# Reshaping a minibinder against a nucleoside triphosphate pyrophosphatase

The target was a nucleoside triphosphate pyrophosphatase from Actinomycetota, possibly a single domain of the full protein. Its binding site centred on a helix with acidic and nonpolar side chains, flanked by arginine-bearing strands and a hydrophobic patch.

Target sequence: MTGSRERATPPRLVLASGSPQRRAILEQLGVAFTVEQPEIDELAQGDPRTVAVENASRKARAVRGELVLGADTVVAVDGRSLGKPADAEEAREFLACLSGRDHLVVTGVALREGDSLRTGCGVTRVRFRALRIADVEAYVATGEWDGRAGGYAIQGRGALLVAEVEGDYWTVVGLPVAELARMEPDLLLSPAG

Starting binder, 88 residues long: MTKEEREFMRKLENFVETIKQVAMKYGLSEEKASKRAKGYRKKLLREAKNEDELLNLAGTIKVEIRNELRAKAAAKEKKNKKKGGKKN

Predicted complex (target, then binder):
Amino acid sequence: MTGSRERATPPRLVLASGSPQRRAILEQLGVAFTVEQPEIDELAQGDPRTVAVENASRKARAVRGELVLGADTVVAVDGRSLGKPADAEEAREFLACLSGRDHLVVTGVALREGDSLRTGCGVTRVRFRALRIADVEAYVATGEWDGRAGGYAIQGRGALLVAEVEGDYWTVVGLPVAELARMEPDLLLSPAG
Amino acid sequence: MTKEEREFMRKLENFVETIKQVAMKYGLSEEKASKRAKGYRKKLLREAKNEDELLNLAGTIKVEIRNELRAKAAAKEKKNKKKGGKKN
Repeated sequence: MTGSRERATPPRLVLASGSPQRRAILEQLGVAFTVEQPEIDELAQGDPRTVAVENASRKARAVRGELVLGADTVVAVDGRSLGKPADAEEAREFLACLSGRDHLVVTGVALREGDSLRTGCGVTRVRFRALRIADVEAYVATGEWDGRAGGYAIQGRGALLVAEVEGDYWTVVGLPVAELARMEPDLLLSPAG
Repeated sequence: MTKEEREFMRKLENFVETIKQVAMKYGLSEEKASKRAKGYRKKLLREAKNEDELLNLAGTIKVEIRNELRAKAAAKEKKNKKKGGKKN
């Protein structure tokens, strides 16, 4: 319905994230929101859940709004974190490291409403197929690795890398949707897109 | 050697070279990077029985090298910020 644009009230929800994939999740869910990119000093080391939740919290606090959603994603394998690759070569290294193995994808979220902060976390186990060198090269050539923790986009061509997902799929994409629905059930009351 | 064994060794030697290059990119001299790469060459030969294991192990090694060297750089940068950014 597009009949009343001149008088529309801005959406309550502000997504404190520059992530295109997080925007796409909220858009697919029909949730009305605006975007503000936070500027924070992110934790880079520590327990994946603690890091993801703390960084999400920092983002939610850094942005003004009535209801602010922050999020942060950590990919963990063998006790080490894989952030966003700096370049194509690091993307190749990440994919090689994940090949034929399980890893955890941890996405923390924080909802700030006034002085109140609610937090949550989704943890999903992902297993890659055993990849050939040519598979890694072909995936990196797509450019989808750019801007994504772990160097892959499961919602895109990265689906061809994945053998199994145990847990919330949307956590792997960038938001733990089931946890968000538990934390803020009123998200279901947003206008349908 | 068989065709398959020659191809495996070619891929292994290419990974050894890329391990050396990652180490140099993050601050090791060519001499230190070469010595380190030779050690990893031994590990790859010992532990990787096929292309799948070779890819995984070589990738893991490069991630470890980058993390190690970035952590050293970050520690130096934190010391510099503390020194230059006094508010207390």

The binder's third helix lay across the target's Glu90, Glu93, Phe94, Ala96 and Cys97 and reached its Arg80 and Arg101. The binder's first helix touched the target's Asp87 and Ile133.

All structures and binding effects here are computed, so they are plausible guesses rather than measurements. Each variant was built on, and compared with, the best design so far, called the template.

## 1. p.Asn67Gln

Next to the starting template, the p.Asn67Gln variant was predicted to bind better. Asn67, on the binder's third helix, had only grazed the target's Arg80 and Ser81. Glutamine rested against Arg80 and hydrogen-bonded to both it and the Ser81 backbone. One extra methylene apparently brought the amide within reach, and the substitution was kept.

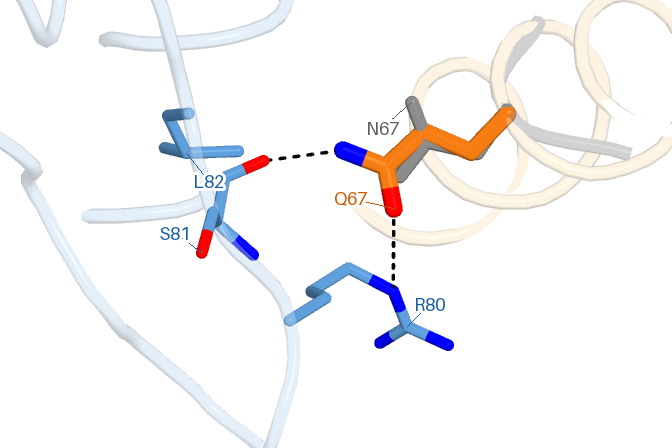
Position 67 before (gray) and after (orange) p.Asn67Gln, with target Arg80, Ser81 and Leu82 in blue. Each close-up shows one of several predicted models, with close polar atoms joined by dashes; the discussion ignores those that don't recur across predictions.

## 2. p.Asn56Ile

For predicted binding, p.Asn56Ile was highly detrimental. The third helix's Asn56 had hydrogen-bonded to the target backbone at Ala96, Cys97 and Ser99 and leaned on target Arg101. Isoleucine, whose side chain cannot hydrogen-bond, merely brushed Ala96 and Ser99, and contacts with target Ile133 thinned too. This stretch of backbone seemed to prefer a polar neighbour.

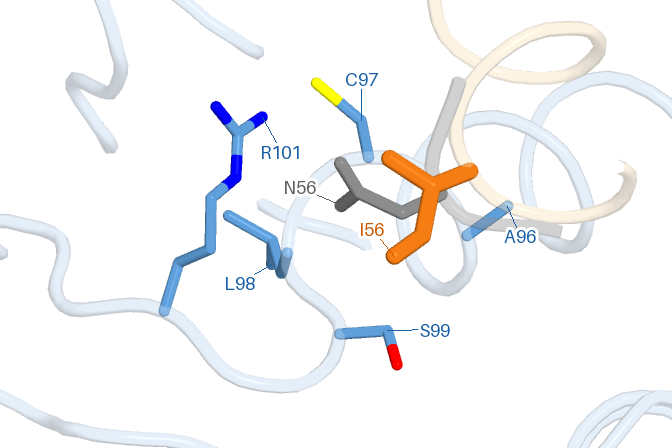
Substitution p.Asn56Ile beside target Ala96, Cys97, Ser99 and Arg101.

## 3. p.Gly59Val

With p.Gly59Val in the binder, modelled binding went down sharply. Gly59 had lightly touched the target's Glu93, Ala96 and Cys97, whereas the variant could not be placed reliably. Having no side chain, glycine probably let the third helix approach more closely than branched valine could.

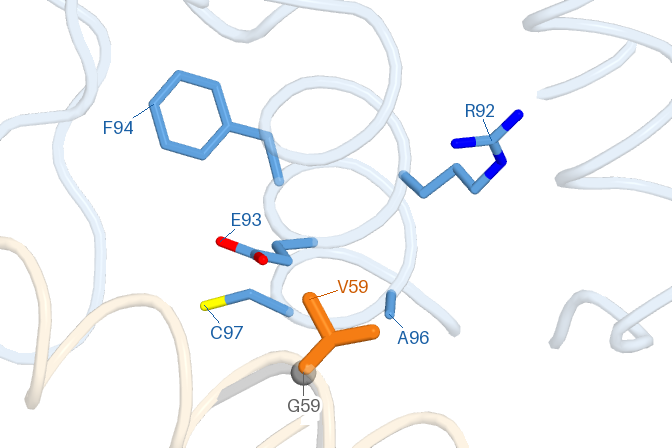
The p.Gly59Val variant laid onto the template's pose, near target Glu93, Ala96 and Cys97.

## 4. p.Leu55Asn

Compared with the template, p.Leu55Asn was expected to bind worse. Leu55, early in the third helix, had nestled among the target's Ala96, Leu131, Ile133 and Val136. Asparagine retained only Ile133, which the binder's Lys11 and Phe15 no longer met. New contacts from the binder's Asp52 did not compensate, suggesting that this greasy patch needed a nonpolar partner.

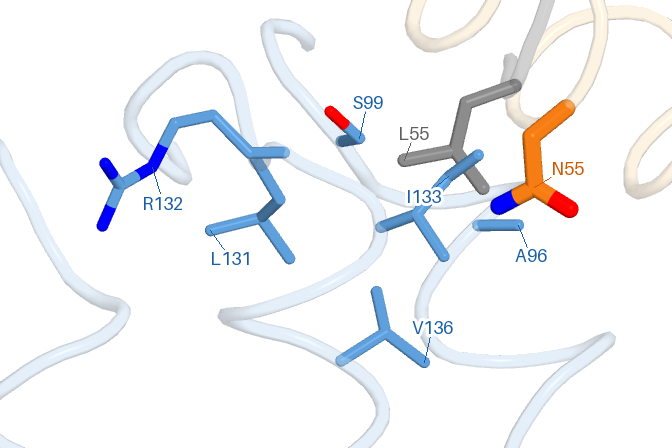
Substitution p.Leu55Asn among target Ala96, Leu131, Ile133 and Val136.

## 5. p.Glu64Tyr and p.Arg70Pro

Together, p.Glu64Tyr and p.Arg70Pro were very damaging to computed binding. Tyrosine stayed against target Arg80 and hydrogen-bonded to target Asp78, but gave up glutamate's salt bridge to Arg80. Proline erased the bridge from position 70 to target Glu90 and may also have distorted the third helix. Either substitution could have been responsible.

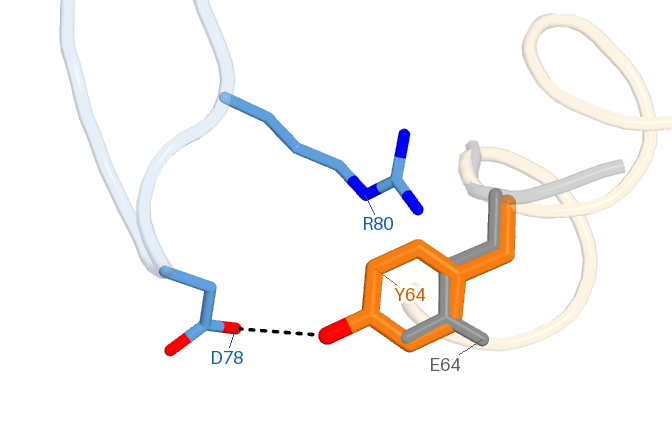
Substitution p.Glu64Tyr with target Asp78 and Arg80.

## 6. p.Asn56Gln and p.Lys62Met

With p.Asn56Gln and p.Lys62Met, predicted binding went up. Gln56 preserved an amide, still touching target Arg101 but hydrogen-bonding to the target backbone only at Cys97. Met62 lay against target Glu93, as lysine had. The binder's Thr60 gained a hydrogen bond to Arg101, while some contacts with target Ile133 and Val136 disappeared. Neither substitution could be credited alone, and both entered the template.

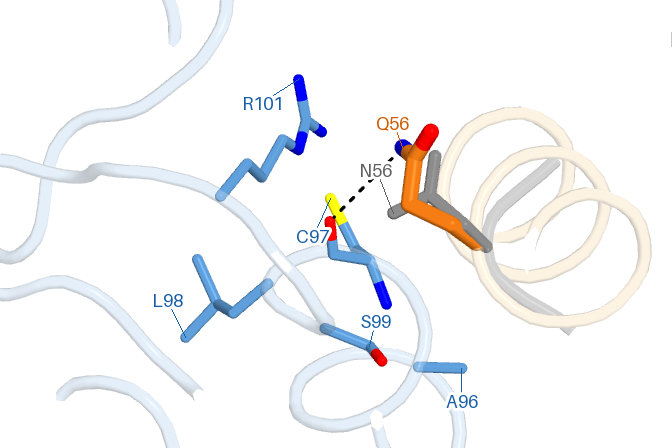
Substitution p.Asn56Gln near target Ala96, Cys97, Ser99 and Arg101.

## 7. p.Arg66Tyr and p.Arg70Met

The variant carrying p.Arg66Tyr and p.Arg70Met was predicted to bind far worse than the template. The binder's Arg66 and Arg70 had formed salt bridges with target Glu93 and Glu90, respectively. Their uncharged replacements met the target's Gln155, Gly156, Arg157 and Leu160 in a different pose, suggesting that charge pairing had helped to position the third helix.

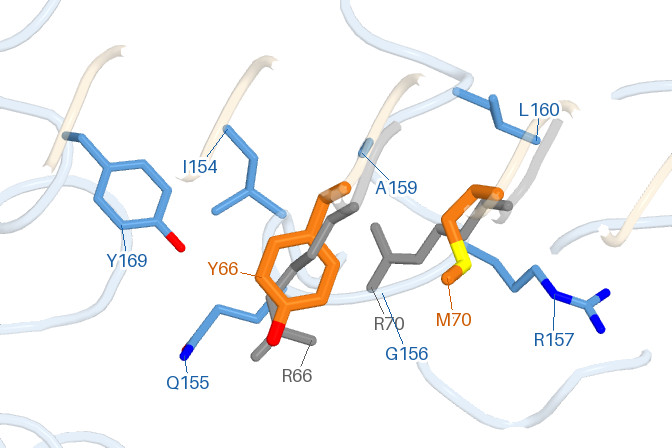
Substitutions p.Arg66Tyr and p.Arg70Met near target Gln155, Gly156, Arg157 and Leu160, with the old binder laid onto the new pose.

## 8. p.Phe15Ser, p.Thr60Trp and p.Arg66Asn

For modelled binding, combining p.Phe15Ser, p.Thr60Trp and p.Arg66Asn was severely detrimental. The first helix's Phe15 had touched target Ile133, Thr60 had hydrogen-bonded to target Arg101, and Arg66 had engaged target Glu90 and Glu93. No dependable arrangement emerged afterwards. Lost hydrophobic contact, crowding by tryptophan and lost charge were all possible causes.

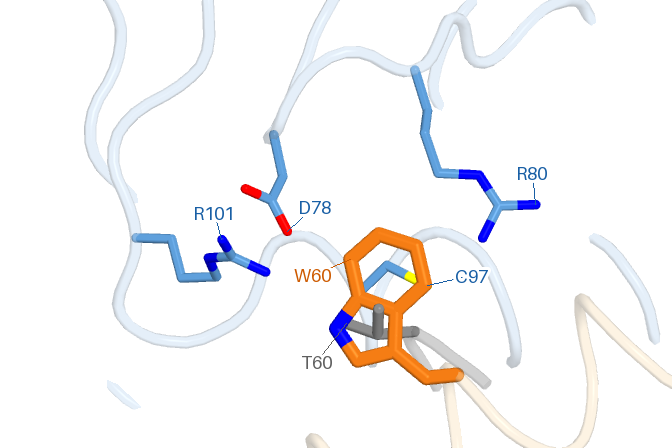
Substitution p.Thr60Trp with target Asp78, Arg80, Cys97 and Arg101.

## 9. p.Thr60Asp, p.Gln67Glu and p.Asn88Lys

After p.Thr60Asp, p.Gln67Glu and p.Asn88Lys, expected binding fell steeply. Asp60 turned the hydrogen bond with target Arg101 into a salt bridge. Glu67 remained against target Arg80 but lost the hydrogen bonds to it and to the target's Ser81 backbone, perhaps partly because glutamate lacks the amide's donor. The binder's terminal position 88 made no lasting contact either way. A new salt bridge was thus no guarantee of improvement.

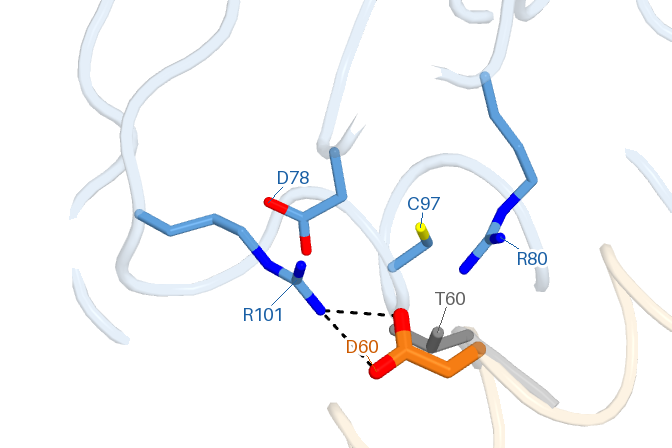
Substitution p.Thr60Asp beside target Asp78, Arg80, Cys97 and Arg101.

## 10. p.Met62Leu, p.Arg66His and p.Gln67Asn

Against the template, the variant with p.Met62Leu, p.Arg66His and p.Gln67Asn was computed to bind far worse. Its placement was uncertain, so the fate of position 62's contact with target Glu93 was unknown. Short, mostly neutral histidine was unlikely to preserve arginine's bridge to that glutamate, and asparagine undid the earlier extension towards target Arg80 and Ser81.

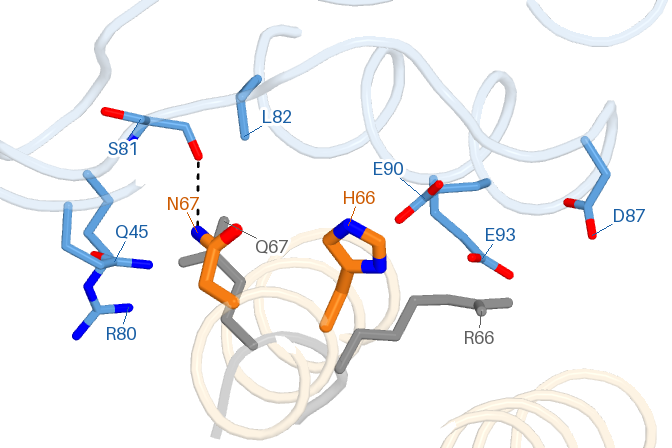
Substitutions p.Arg66His and p.Gln67Asn with target Arg80, Ser81, Glu90 and Glu93.

## 11. p.Leu55Val

For predicted binding, p.Leu55Val was roughly neutral. Leucine had contacted the target's Ala96, Leu131 and Arg132 in this template, while valine met its Ala96 and Ile133. The binder's Glu51 and Asp52 picked up contacts nearby. A smaller side chain seemed acceptable if it stayed nonpolar, but the template kept leucine.

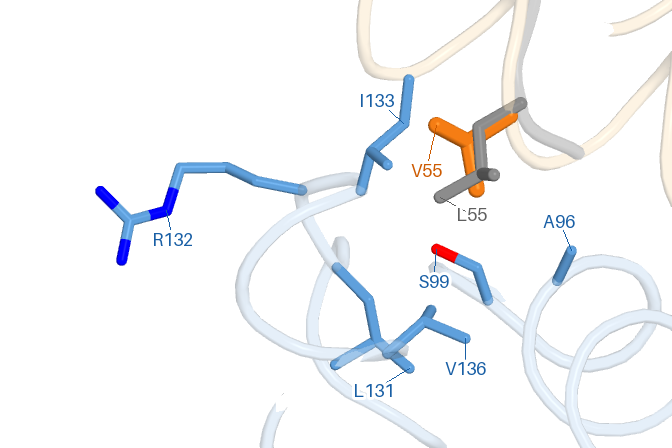
Substitution p.Leu55Val among target Ala96, Leu131, Arg132 and Ile133.

## 12. p.Val63Ile and p.Gln67Arg

With p.Val63Ile and p.Gln67Arg, modelled binding went down. Ile63, midway along the third helix, kept valine's contacts with target Phe94 and Cys97 and exchanged the target's Glu93 for its Leu82. Arg67 still hydrogen-bonded to the target's Ser81 backbone but put a positive charge beside target Arg80. Repulsion was a plausible cause, although isoleucine's bulk could have contributed.

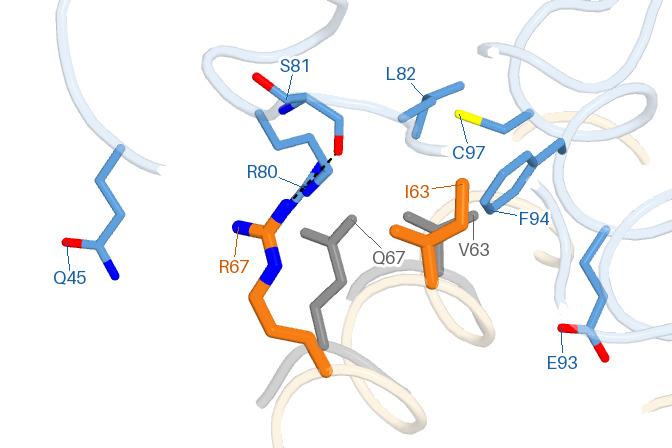
Substitutions p.Val63Ile and p.Gln67Arg near target Arg80, Ser81, Leu82, Phe94 and Cys97.

## 13. p.Asp52Gln and p.Ala74Lys

The p.Asp52Gln and p.Ala74Lys variant was predicted to bind about as well as the template. Asp52 had skimmed the target loop at Ala130 and Leu131, and glutamine settled more fully against Ala130. Binder position 74 had no stable target partner before or after. These peripheral substitutions appeared to matter little, and neither was kept.

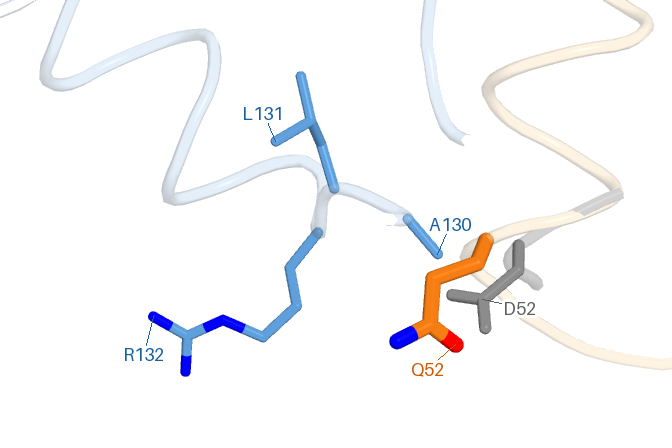
Substitution p.Asp52Gln beside target Ala130, Leu131 and Arg132.

## 14. p.Gln56Glu, p.Glu64Asp and p.Arg66Met

The combination of p.Gln56Glu, p.Glu64Asp and p.Arg66Met was strongly detrimental to computed binding. It replaced the amide facing target Cys97 with an acid, shortened the acid paired with target Arg80, and removed the charge paired with target Glu93. Without a trustworthy model of the complex, contacts could not show which mattered most.

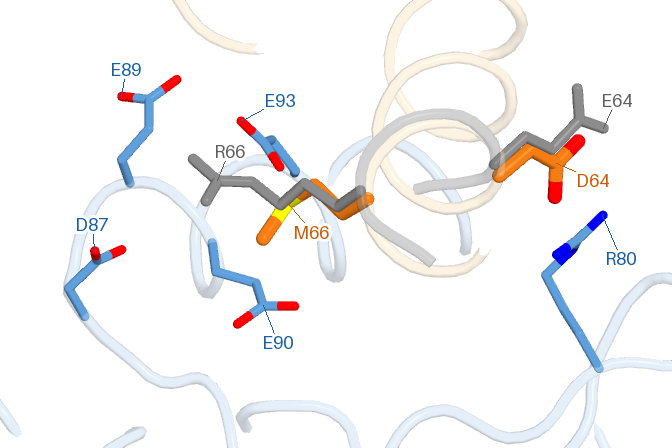
Substitutions p.Arg66Met and p.Glu64Asp laid onto the template's pose, near target Arg80, Glu90 and Glu93.

## 15. p.Leu55Phe and p.Val63Leu

Once p.Leu55Phe and p.Val63Leu were made, predicted binding dropped a long way. Phe55 spread further than leucine, adding the target's Ser99, Ile133 and Val136. Leu63 touched target Glu90 and Phe94 but lost valine's contacts with target Glu93 and Cys97, and the binder's Thr60 lost its bond to target Arg101. The larger side chains may have propped the helix away from the site's centre.

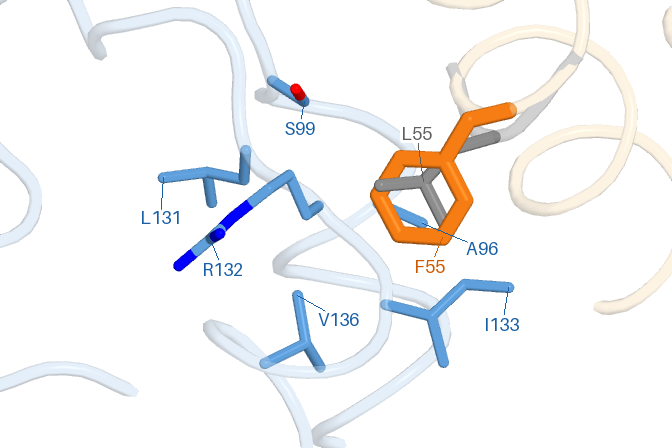
Substitution p.Leu55Phe with target Ala96, Ser99, Leu131, Ile133 and Val136.

## 16. p.Glu64Arg, p.Arg66Phe and p.Gln67Asn

Next to the template, the variant with p.Glu64Arg, p.Arg66Phe and p.Gln67Asn was expected to bind far worse. It found no convincing position on the target. Reversing the charge opposite target Arg80, removing the charge opposite target Glu93 and shortening the amide that reached target Ser81 could each have hurt.

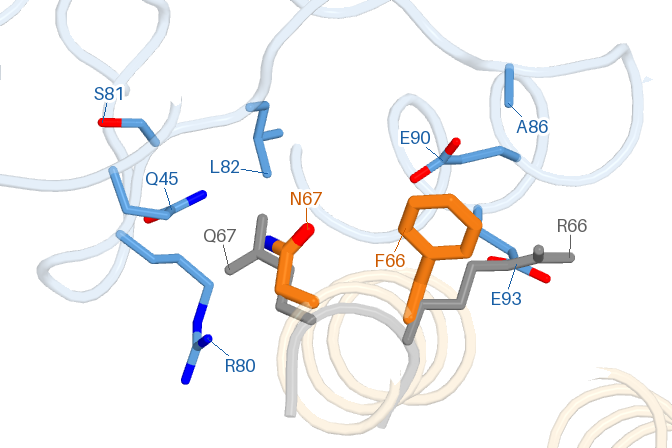
Substitutions p.Arg66Phe and p.Gln67Asn laid onto the template's pose, near target Arg80, Ser81, Glu90 and Glu93.

## 17. p.Val63Arg

For modelled binding, p.Val63Arg was very harmful. Valine had sat against the target's Glu93, Phe94 and Cys97, and the variant's binding geometry was unresolved. A long, charged side chain probably did not fit this snug, largely nonpolar spot.

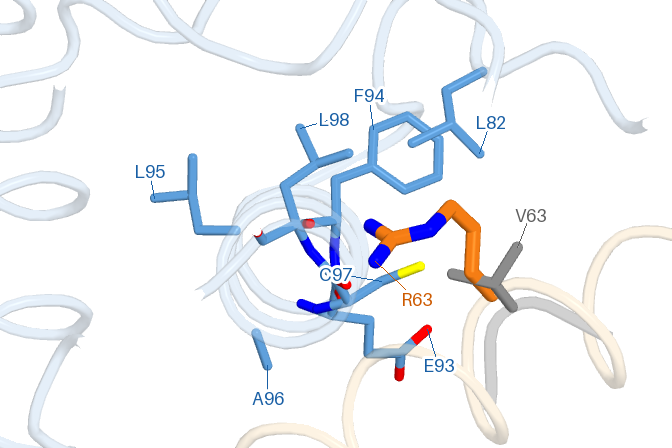
The p.Val63Arg variant laid onto the template's pose, near target Leu82, Glu93, Phe94 and Cys97.

## 18. p.Thr18Arg, p.Ala23Met and p.Ser34Ala

With p.Thr18Arg, p.Ala23Met and p.Ser34Ala, predicted binding went up. Thr18, on the first helix, had scarcely reached target Glu89, whereas arginine formed a salt bridge with it. Binder positions 23 and 34, on the first and second helices, made no persistent target contact before or after. The bridge was the likeliest explanation, though effects on the binder's own fold were possible. All three substitutions were kept.

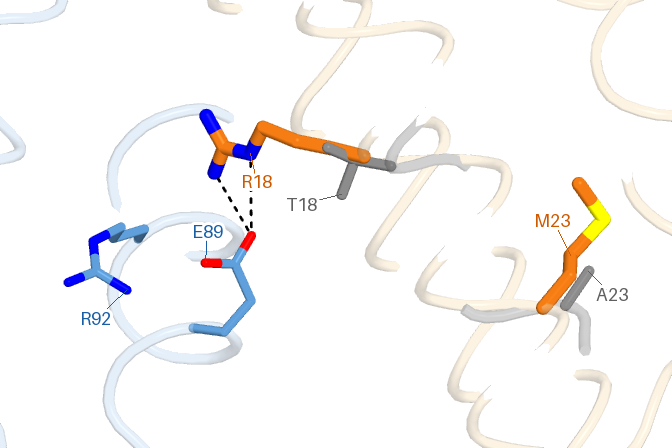
Substitutions p.Thr18Arg and p.Ala23Met, shown with target Glu89 and Arg92.

## What the predictions favored

Variant 18 was the best design overall, carrying p.Thr18Arg, p.Ala23Met, p.Ser34Ala, p.Asn56Gln, p.Lys62Met and p.Asn67Gln. It was predicted to bind far better than the starting binder, through a confidently modelled interface.

Final sequence: MTKEEREFMRKLENFVERIKQVMMKYGLSEEKAAKRAKGYRKKLLREAKNEDELLQLAGTIMVEIRQELRAKAAAKEKKNKKKGGKKN

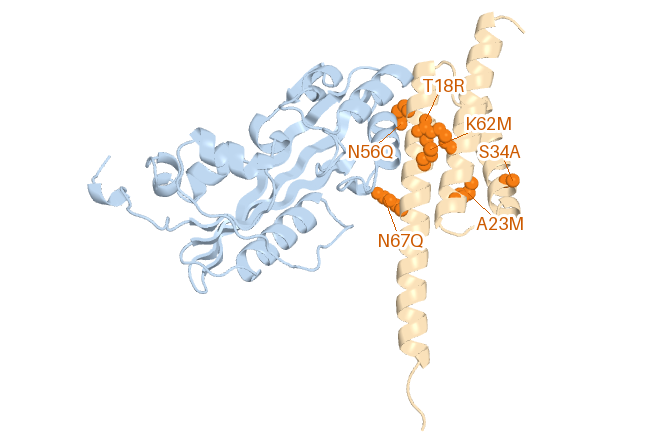
The final complex, with the target pale blue, the binder pale orange and side chains that differ from the start as orange spheres.

The binder's third helix carried most of the interface, and the predictions favored a compact, nonpolar centre. That meant glycine at 59, valine at 63 against target Phe94 and Cys97, and leucine or valine at 55 beside target Ala96. Around it, they favored neutral polar side chains: an amide at 56 and threonine at 60 by target Arg101, and glutamine at 67 reaching target Arg80 and Ser81.

They also favored complementary charges, although this evidence came from combined substitutions. The binder's Glu64 faced target Arg80, while its Arg18, Lys25, Arg66 and Arg70 met the target's acidic run of Asp87, Glu89, Glu90 and Glu93. Every variant lacking Arg66 was predicted to bind far worse. The changes to avoid, by these predictions, were added bulk at 59 or 63, a polar residue at 55, a branched hydrophobe at 56, a charge at 67 and the loss of those salt bridges.